# Nanobody mutations against a phage protein

The target is a phage protein, or possibly one domain of it, with the sequence: MPEQKIVFIQQAPVIRDENGFFQHPDMPDFDEGDGEKCKAWVAEQALEVGMVELEYASDKAVADRYFEAGDPDCSYWEPDRPDGEGWFCLAIHDTDDGPVCWWARRVVTP

The starting nanobody, numbered sequentially along its chain like the target, is: DVQLQESGGGLVQAGGSLRLSCAASGSTSSIKVRGWWRQAPGKEREFVARILKSGSIRLADSVKGRFTISIDSAENTLALQMNRLKPEDTAVYYCFAVSRNSYWGQGTQVTVSS

A model of the two together, with the target as the first chain:
């Protein structure tokens, strides 16, 4: 059988583009409809993932700036970190519901 | 790369209705947010309504129950149905769209007389 080697993704500097978007350089490119591939990769990586949406940002003025005032740049948004330790950003990207941020952390088995 | 053209403004008596339209052209497939702002003379611009690409809608409290926002995707046209109009709805109504940039129409006048 061919040898399979899994390289585990690690935290990287979050360098956002001119519109405030980011994709972790070691995250695979998942297209629309790749939900099963994404779930498999998350499981393979032993990650817990969390998603936060700009629309429901805890700072409502930030959400209103994007959705009501029409400022297309979301770089002023600092996405809410999920509860707990060890979270790092996988992506900040656009969706039909507006910008979202994907957080990940390693599942630790004692 | 997006052009917006409003239409449907005019003079209407209080209690009446108007339907505003905003035709979009250019690179419209990338538009994430569409909506309406208004500005009455001597006042700050006021948010009216917006609709997301997902179909999610938000209306300002002052117009809830009276205004409806929708998209006709076949004609790439944003609509604002305004019912039970009041004199305080008198304003210039601006269509806006957000993609990589923000885009605004020239505005259409709505005047509600008592």
């Amino acid at each position: 059988m061919p040898e399979q080697k899994i390289v585990f993704i690690q935290q990287a500097p979050v360098i956002r583009d001119e519109n405030g978007f980011f994709q972790h350089p070691d995250m695979p490119d998942f297209d629309e409809g790749d939900g099963e591939k994404c779930k498999a990769w998350v499981a393979e990586q032993a990650l817990e993932v969390g998603m936060v949406e700009l629309e429901y940002a805890s700072d409502k003025a930030v959400a209103d700036r994007y959705f009501e005032a029409g400022d297309p740049d979301c770089s002023y948004w600092e996405p809410d970190r999920p509860d707990g330790e060890g979270w790092f950003c996988l992506a900040i990207h656009d969706t039909d519901d507006g910008p979202v941020c994907w957080w990940a952390r390693r599942v630790v088995t004692p | 790369d997006v052009q917006l053209q409003e239409s449907g403004g005019g003079l209407v008596q209080a209690g009446g209705s108007l339907r505003l339209s905003c035709a979009a052209s250019g690179s419209t497939s990338s538009i994430k947010v569409r909506g309406w702002w208004r500005q009455a003379p001597g006042k700050e611009r006021e948010f009216v309504a917006r609709i997301l690409k997902s179909g999610s809608i938000r209306l300002a409290d002052s117009v809830k129950g009276r205004f409806t926002i929708s998209i006709d995707s076949a004609e790439n046209t944003l609509a604002l149905q305004m019912n039970r109009l009041k004199p305080e709805d008198t304003a210039v109504y601006y269509c806006f769209a957000v993609s990589r940039n923000s885009y605004w129409g020239q505005g259409t006048q709505v005047t509600v007389s008592s």

All structures and binding changes described here come from computational prediction, not from laboratory measurement.

## CDR2 and the flanking loops

The first design carries K53M in CDR2. The starting nanobody, which serves as the reference, has no reliable placement on the target, so K53 has no assignable partner. With K53M, the predicted hold on the target loosens. The methionine variant is also unplaced, leaving no contacts to explain the loss.

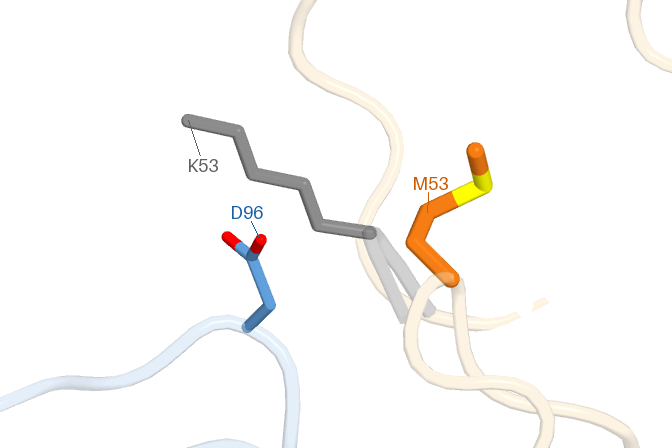
K53M near target D96, with the old side chain in gray, the new one in orange and target residues in blue. In every panel, a dashed line is a polar contact in that particular model; the description keeps to bonds found in a majority of the models.

K53Y puts an aromatic ring in place of the same lysine. On the matter of this mutation, predicted binding suffers, and the position of the binder remains uncertain.

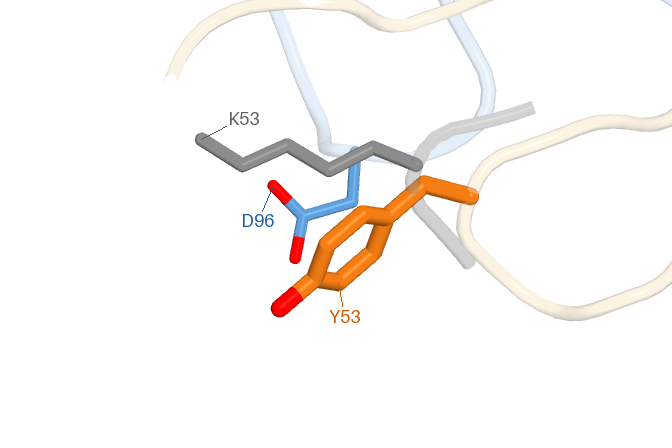
K53Y near target D96.

The next design combines S30D in CDR1 with R100G and N101D in CDR3, all at sites without established contacts. There is reason to expect that together they make binding weaker. No dependable pose emerges. Added negative charge may suit this acidic target poorly, but the mutations cannot be judged separately.

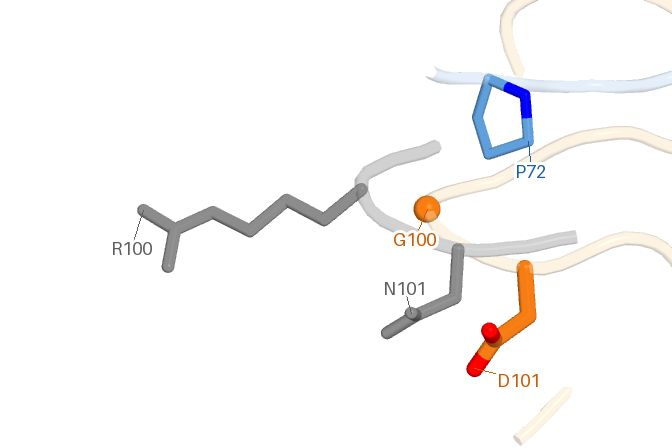
R100G and N101D near target P72.

K53S exchanges the lysine, still without a known partner, for a small polar residue. Given K53S, the variant is expected to fall short of the reference, and it too lacks a settled pose. Methionine, tyrosine and serine all remove a positive charge, which suggests that the charge is useful.

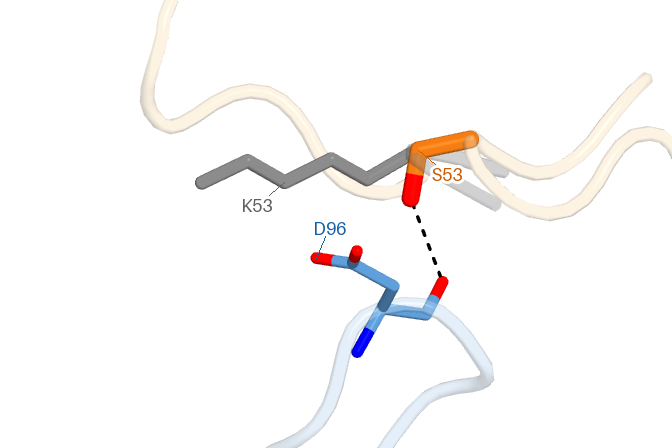
K53S near target D96.

S54P alters the neighbouring CDR2 serine, whose contacts are likewise undefined. The binder bearing it is predicted to stick less well than the reference. Proline restricts the backbone and removes both the amide hydrogen and the hydroxyl, but without a trustworthy pose the cause stays open.

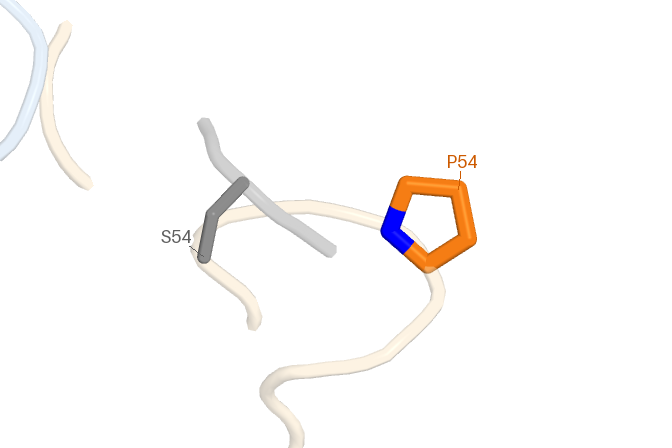
S54P, with the old binder laid onto the new pose and no target residue close enough to draw.

## CDR3 and CDR2

V98L enlarges a hydrophobic CDR3 residue with no assigned contact. With V98L, the modelled hold is essentially unchanged. The binder remains unplaced, so this says little about the room available there, and valine stays.

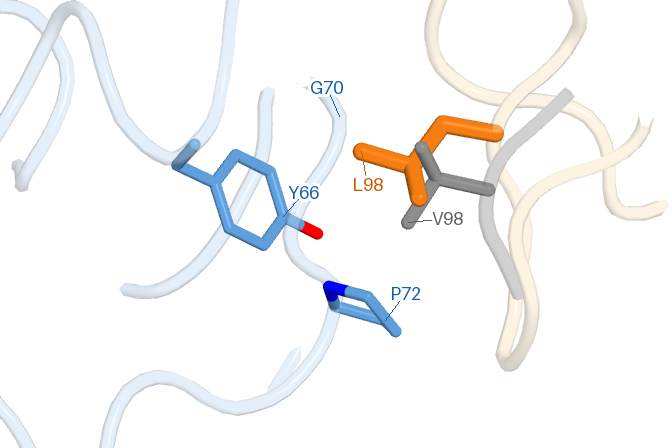
V98L near target Y66, G70 and P72.

L52R in CDR2 comes with F96I and S102I in CDR3; none of the original residues has a dependable partner. Predicted binding suffers with this combination. No convincing complex forms, and the loss cannot be traced to any one mutation.

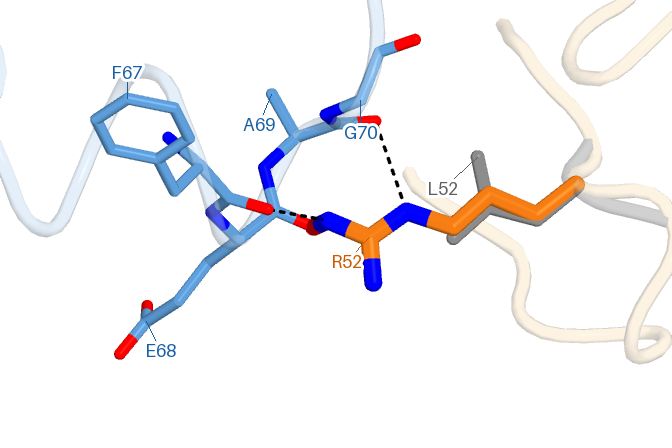
L52R near target F67, E68, A69 and G70, with the old binder laid onto the new pose.

L52F and R58Y in CDR2, with F96W in CDR3, introduce aromatic side chains at sites whose contacts are unresolved. There is reason to expect that they make binding weaker. The pose is still uncertain, so the added aromatic surface supplies no evident anchor.

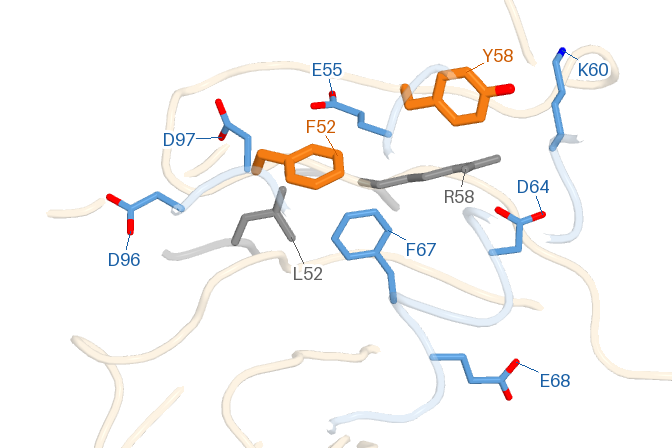
L52F and R58Y near target E55, D64, F67, E68, D96 and D97.

N101A trims a CDR3 asparagine of unknown role. Given N101A, the variant is expected roughly to equal the reference. It gains no defined interface, and the starting sequence remains the reference.

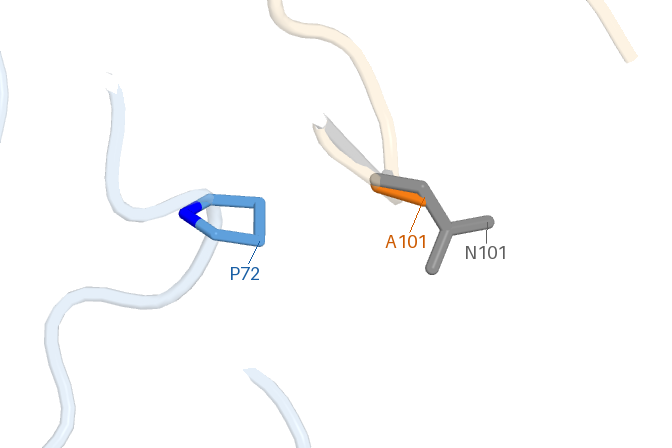
N101A near target P72.

## CDR1 and CDR2

V33I adds a single carbon to a CDR1 valine with no assignable contact. The binder bearing V33I is predicted to stick to the target far better than the reference. A confident pose appears, with I33 resting against Y66 and F67 in a target helix. The longer branched chain plausibly reaches these rings more fully and helps fix the binder's orientation. This design becomes the reference.

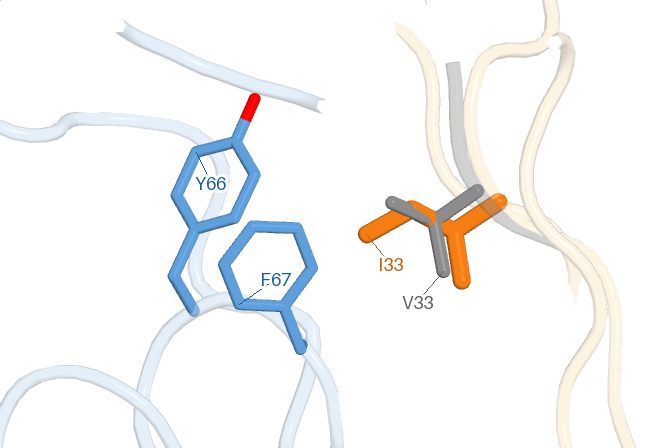
V33I beside target Y66 and F67.

R50I replaces a CDR2 arginine that forms a salt bridge with target E55. With R50I, the predicted hold tightens. I50 lies against target F67, while binder I33 leaves that ring and stays on target Y66. Binder K32 gives up a hydrogen bond to target Y66 and a salt bridge to target D94, instead touching target T95 and pairing with target D96. Framework residue W37 also meets target A69.

Covering the aromatic ring with a nonpolar side chain appears to be worth more than the original ion pair, although the surrounding adjustments may contribute. The reference now carries both V33I and R50I.

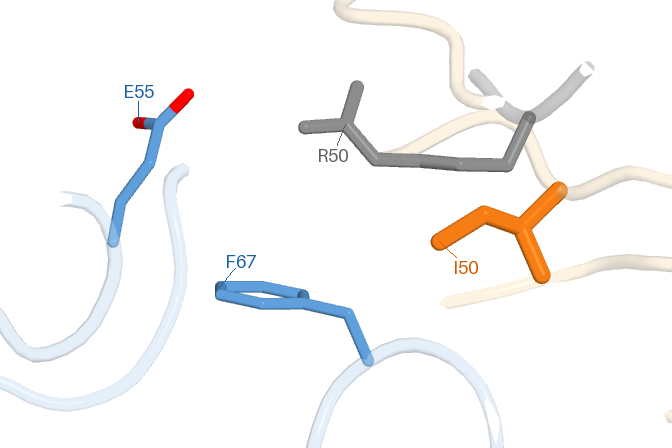
R50I beside target E55 and F67.

## Contacts across the three loops

The next design combines R58Y, S99Y and R100M. In the reference, R58 in CDR2 forms a salt bridge with target D64 and leans on target F67. In CDR3, S99 grazes target P72, and R100 makes a backbone hydrogen bond to target N19. Predicted binding suffers greatly with these mutations, and the confident pose disappears. Removing two positive charges or adding bulky rings could be responsible, but this design cannot distinguish them.

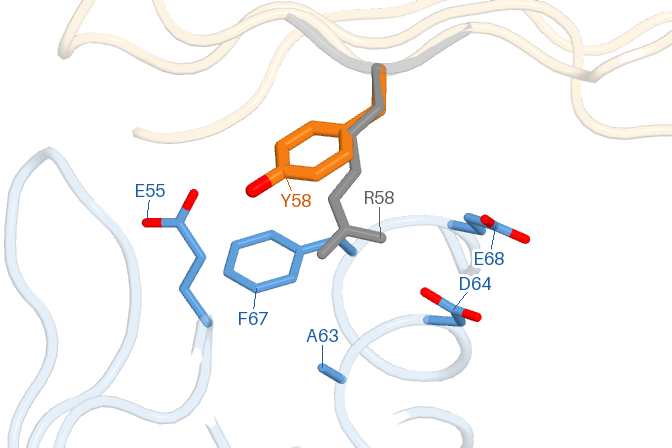
R58Y near target E55, D64, F67 and E68, with the variant laid onto the earlier design's pose.

S30D, I33V and S54G act on CDR1 and CDR2. S30 has no persistent contact, and I33 rests on target Y66. S54 nestles against target D96 and hydrogen-bonds to its backbone, partly through its own backbone, as well as to target D97. There is reason to expect that these mutations make binding much weaker. The binder loses its defined placement. This fits the earlier effect of isoleucine at 33, though losing the serine hydroxyl or adding an acid may also matter.

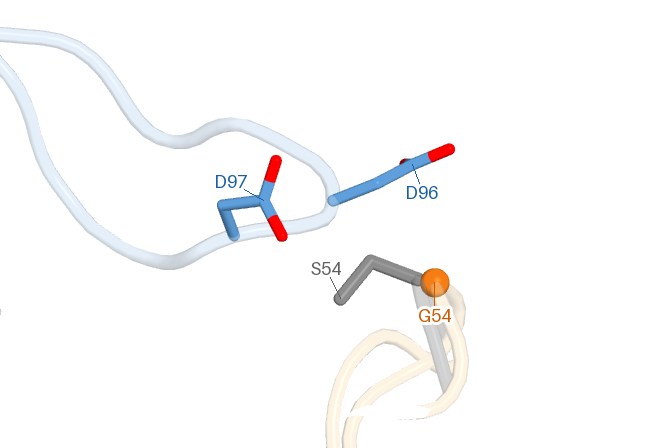
S54G near target D96 and D97, with the variant laid onto the earlier design's pose.

I50R is combined with V98R and N101G. Beforehand, I50 covers target F67, V98 sits against the target loop formed by G70, D71 and P72, and N101 only brushes target P72. Given these mutations, the variant is expected to fall far short of the reference, and no reliable pose survives. Arginine at 50 previously allowed a confident pose, so the CDR3 mutations probably add to the damage.

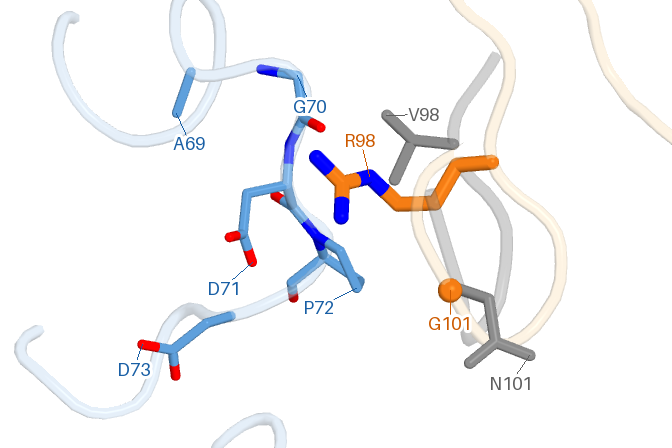
V98R and N101G near target A69, G70, D71, P72 and D73, with the variant laid onto the earlier design's pose.

A related design combines I50R and N101G with V98L, altering the same contacts while keeping position 98 nonpolar. This binder is predicted to stick far worse than the reference and again has no settled pose. A charge at 98 therefore cannot explain both results. The target loop may favor compact valine, or glycine at 101 may loosen CDR3. Neither design replaces the reference.

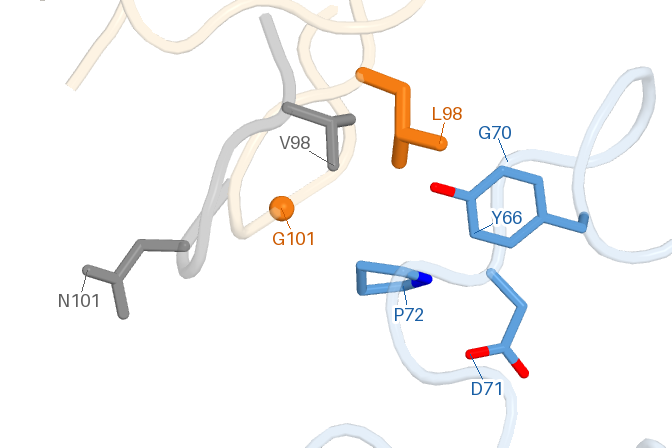
V98L and N101G near target Y66, G70, D71 and P72.

## CDR2 and the base of CDR3

R58K, F96S and R100K come together. Binder R58 contacts target D64 and F67, binder F96 lies against target G70, and binder R100 makes its backbone hydrogen bond to target N19. With these mutations, the predicted hold tightens.

K58 stays on target F67 but moves its salt bridge to target E55, and K100 preserves the bond to target N19. Binder S96 only skims target G70, which binder W37 now reaches. The smaller residue may let the tryptophan settle closer while the lysines conserve charge, but no single mutation can be credited. All three enter the reference.

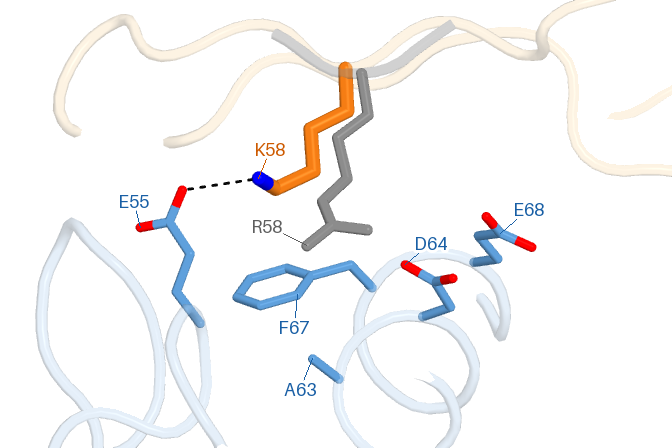
R58K beside target E55, D64, F67 and E68.

S96Y places a large ring where the binder's serine lightly touches target G70. On the matter of S96Y, predicted binding suffers severely. Y96 does press against target G70, but binder W37 loses that contact and binder K32 leaves target T95. Binder K58 abandons target E55 for salt bridges with target D64 and E68, also lying against the latter.

The tyrosine seems to gain its own contact by displacing better arrangements nearby. Phenylalanine here was compatible with a confident pose, so the hydroxyl may add to the cost of the ring. Serine is retained.

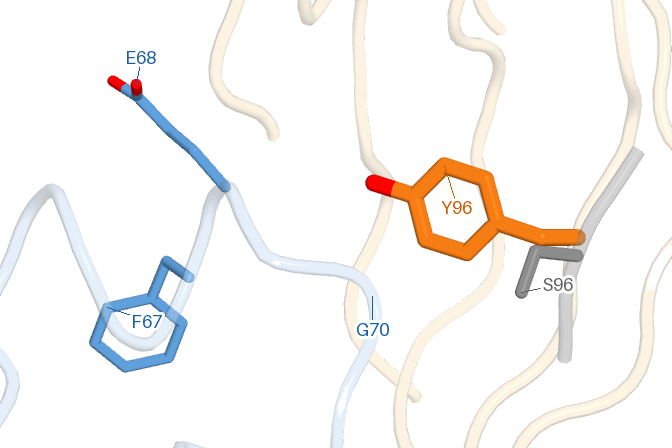
S96Y near target F67, E68 and G70.

## What the target wants from a binder

The best design carries V33I, R50I, R58K, F96S and R100K, and is predicted to bind far better than the starting nanobody, with a confident interface. Its sequence is: DVQLQESGGGLVQAGGSLRLSCAASGSTSSIKIRGWWRQAPGKEREFVAIILKSGSIKLADSVKGRFTISIDSAENTLALQMNRLKPEDTAVYYCSAVSKNSYWGQGTQVTVSS

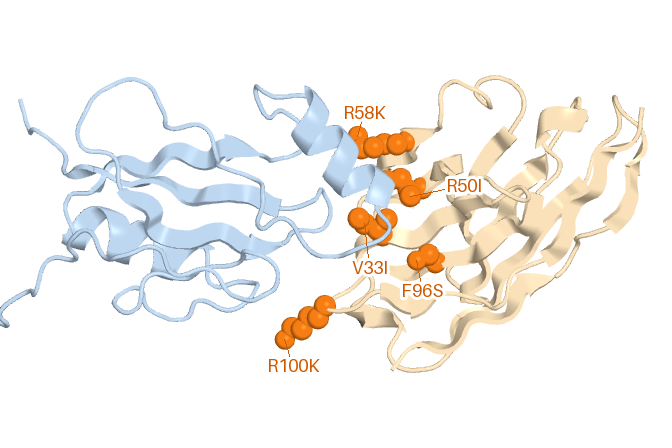
The final complex, with the target in pale blue, the binder in pale orange and the side chains that differ from the start as orange spheres.

The predictions favor nonpolar cover for the target's helical aromatic pair: binder I33 on target Y66, and binder I50 and L52 on target F67. The two isoleucines have the clearest support, since each was introduced alone. The adjoining stretch meets the framework aromatics, with binder F47 on target E68, W104 on target G70, and W37 spanning target E68 to G70 and hydrogen-bonding to the E68 backbone. Compact binder V98 fits against target G70 to P72, and a small serine at binder position 96 appears to leave room for W37.

Around this core, the predictions favor basic and polar partners for the target's acids. Binder K32 pairs with target D96, binder K53 rests against that same aspartate, and binder K58 pairs with target E55. Binder S54 hydrogen-bonds to target D96 and D97, while binder K100 makes a backbone hydrogen bond to target N19.

On the binder, the predictions argue against valine at 33, arginine at 50, tyrosine at 96, proline at 54 and loss of the lysine at 53, though the last two rest on uncertain poses. Combinations that add acids or strip away positive charge also fare poorly. A new contact appears to help only when the neighbouring residues can keep a good fit.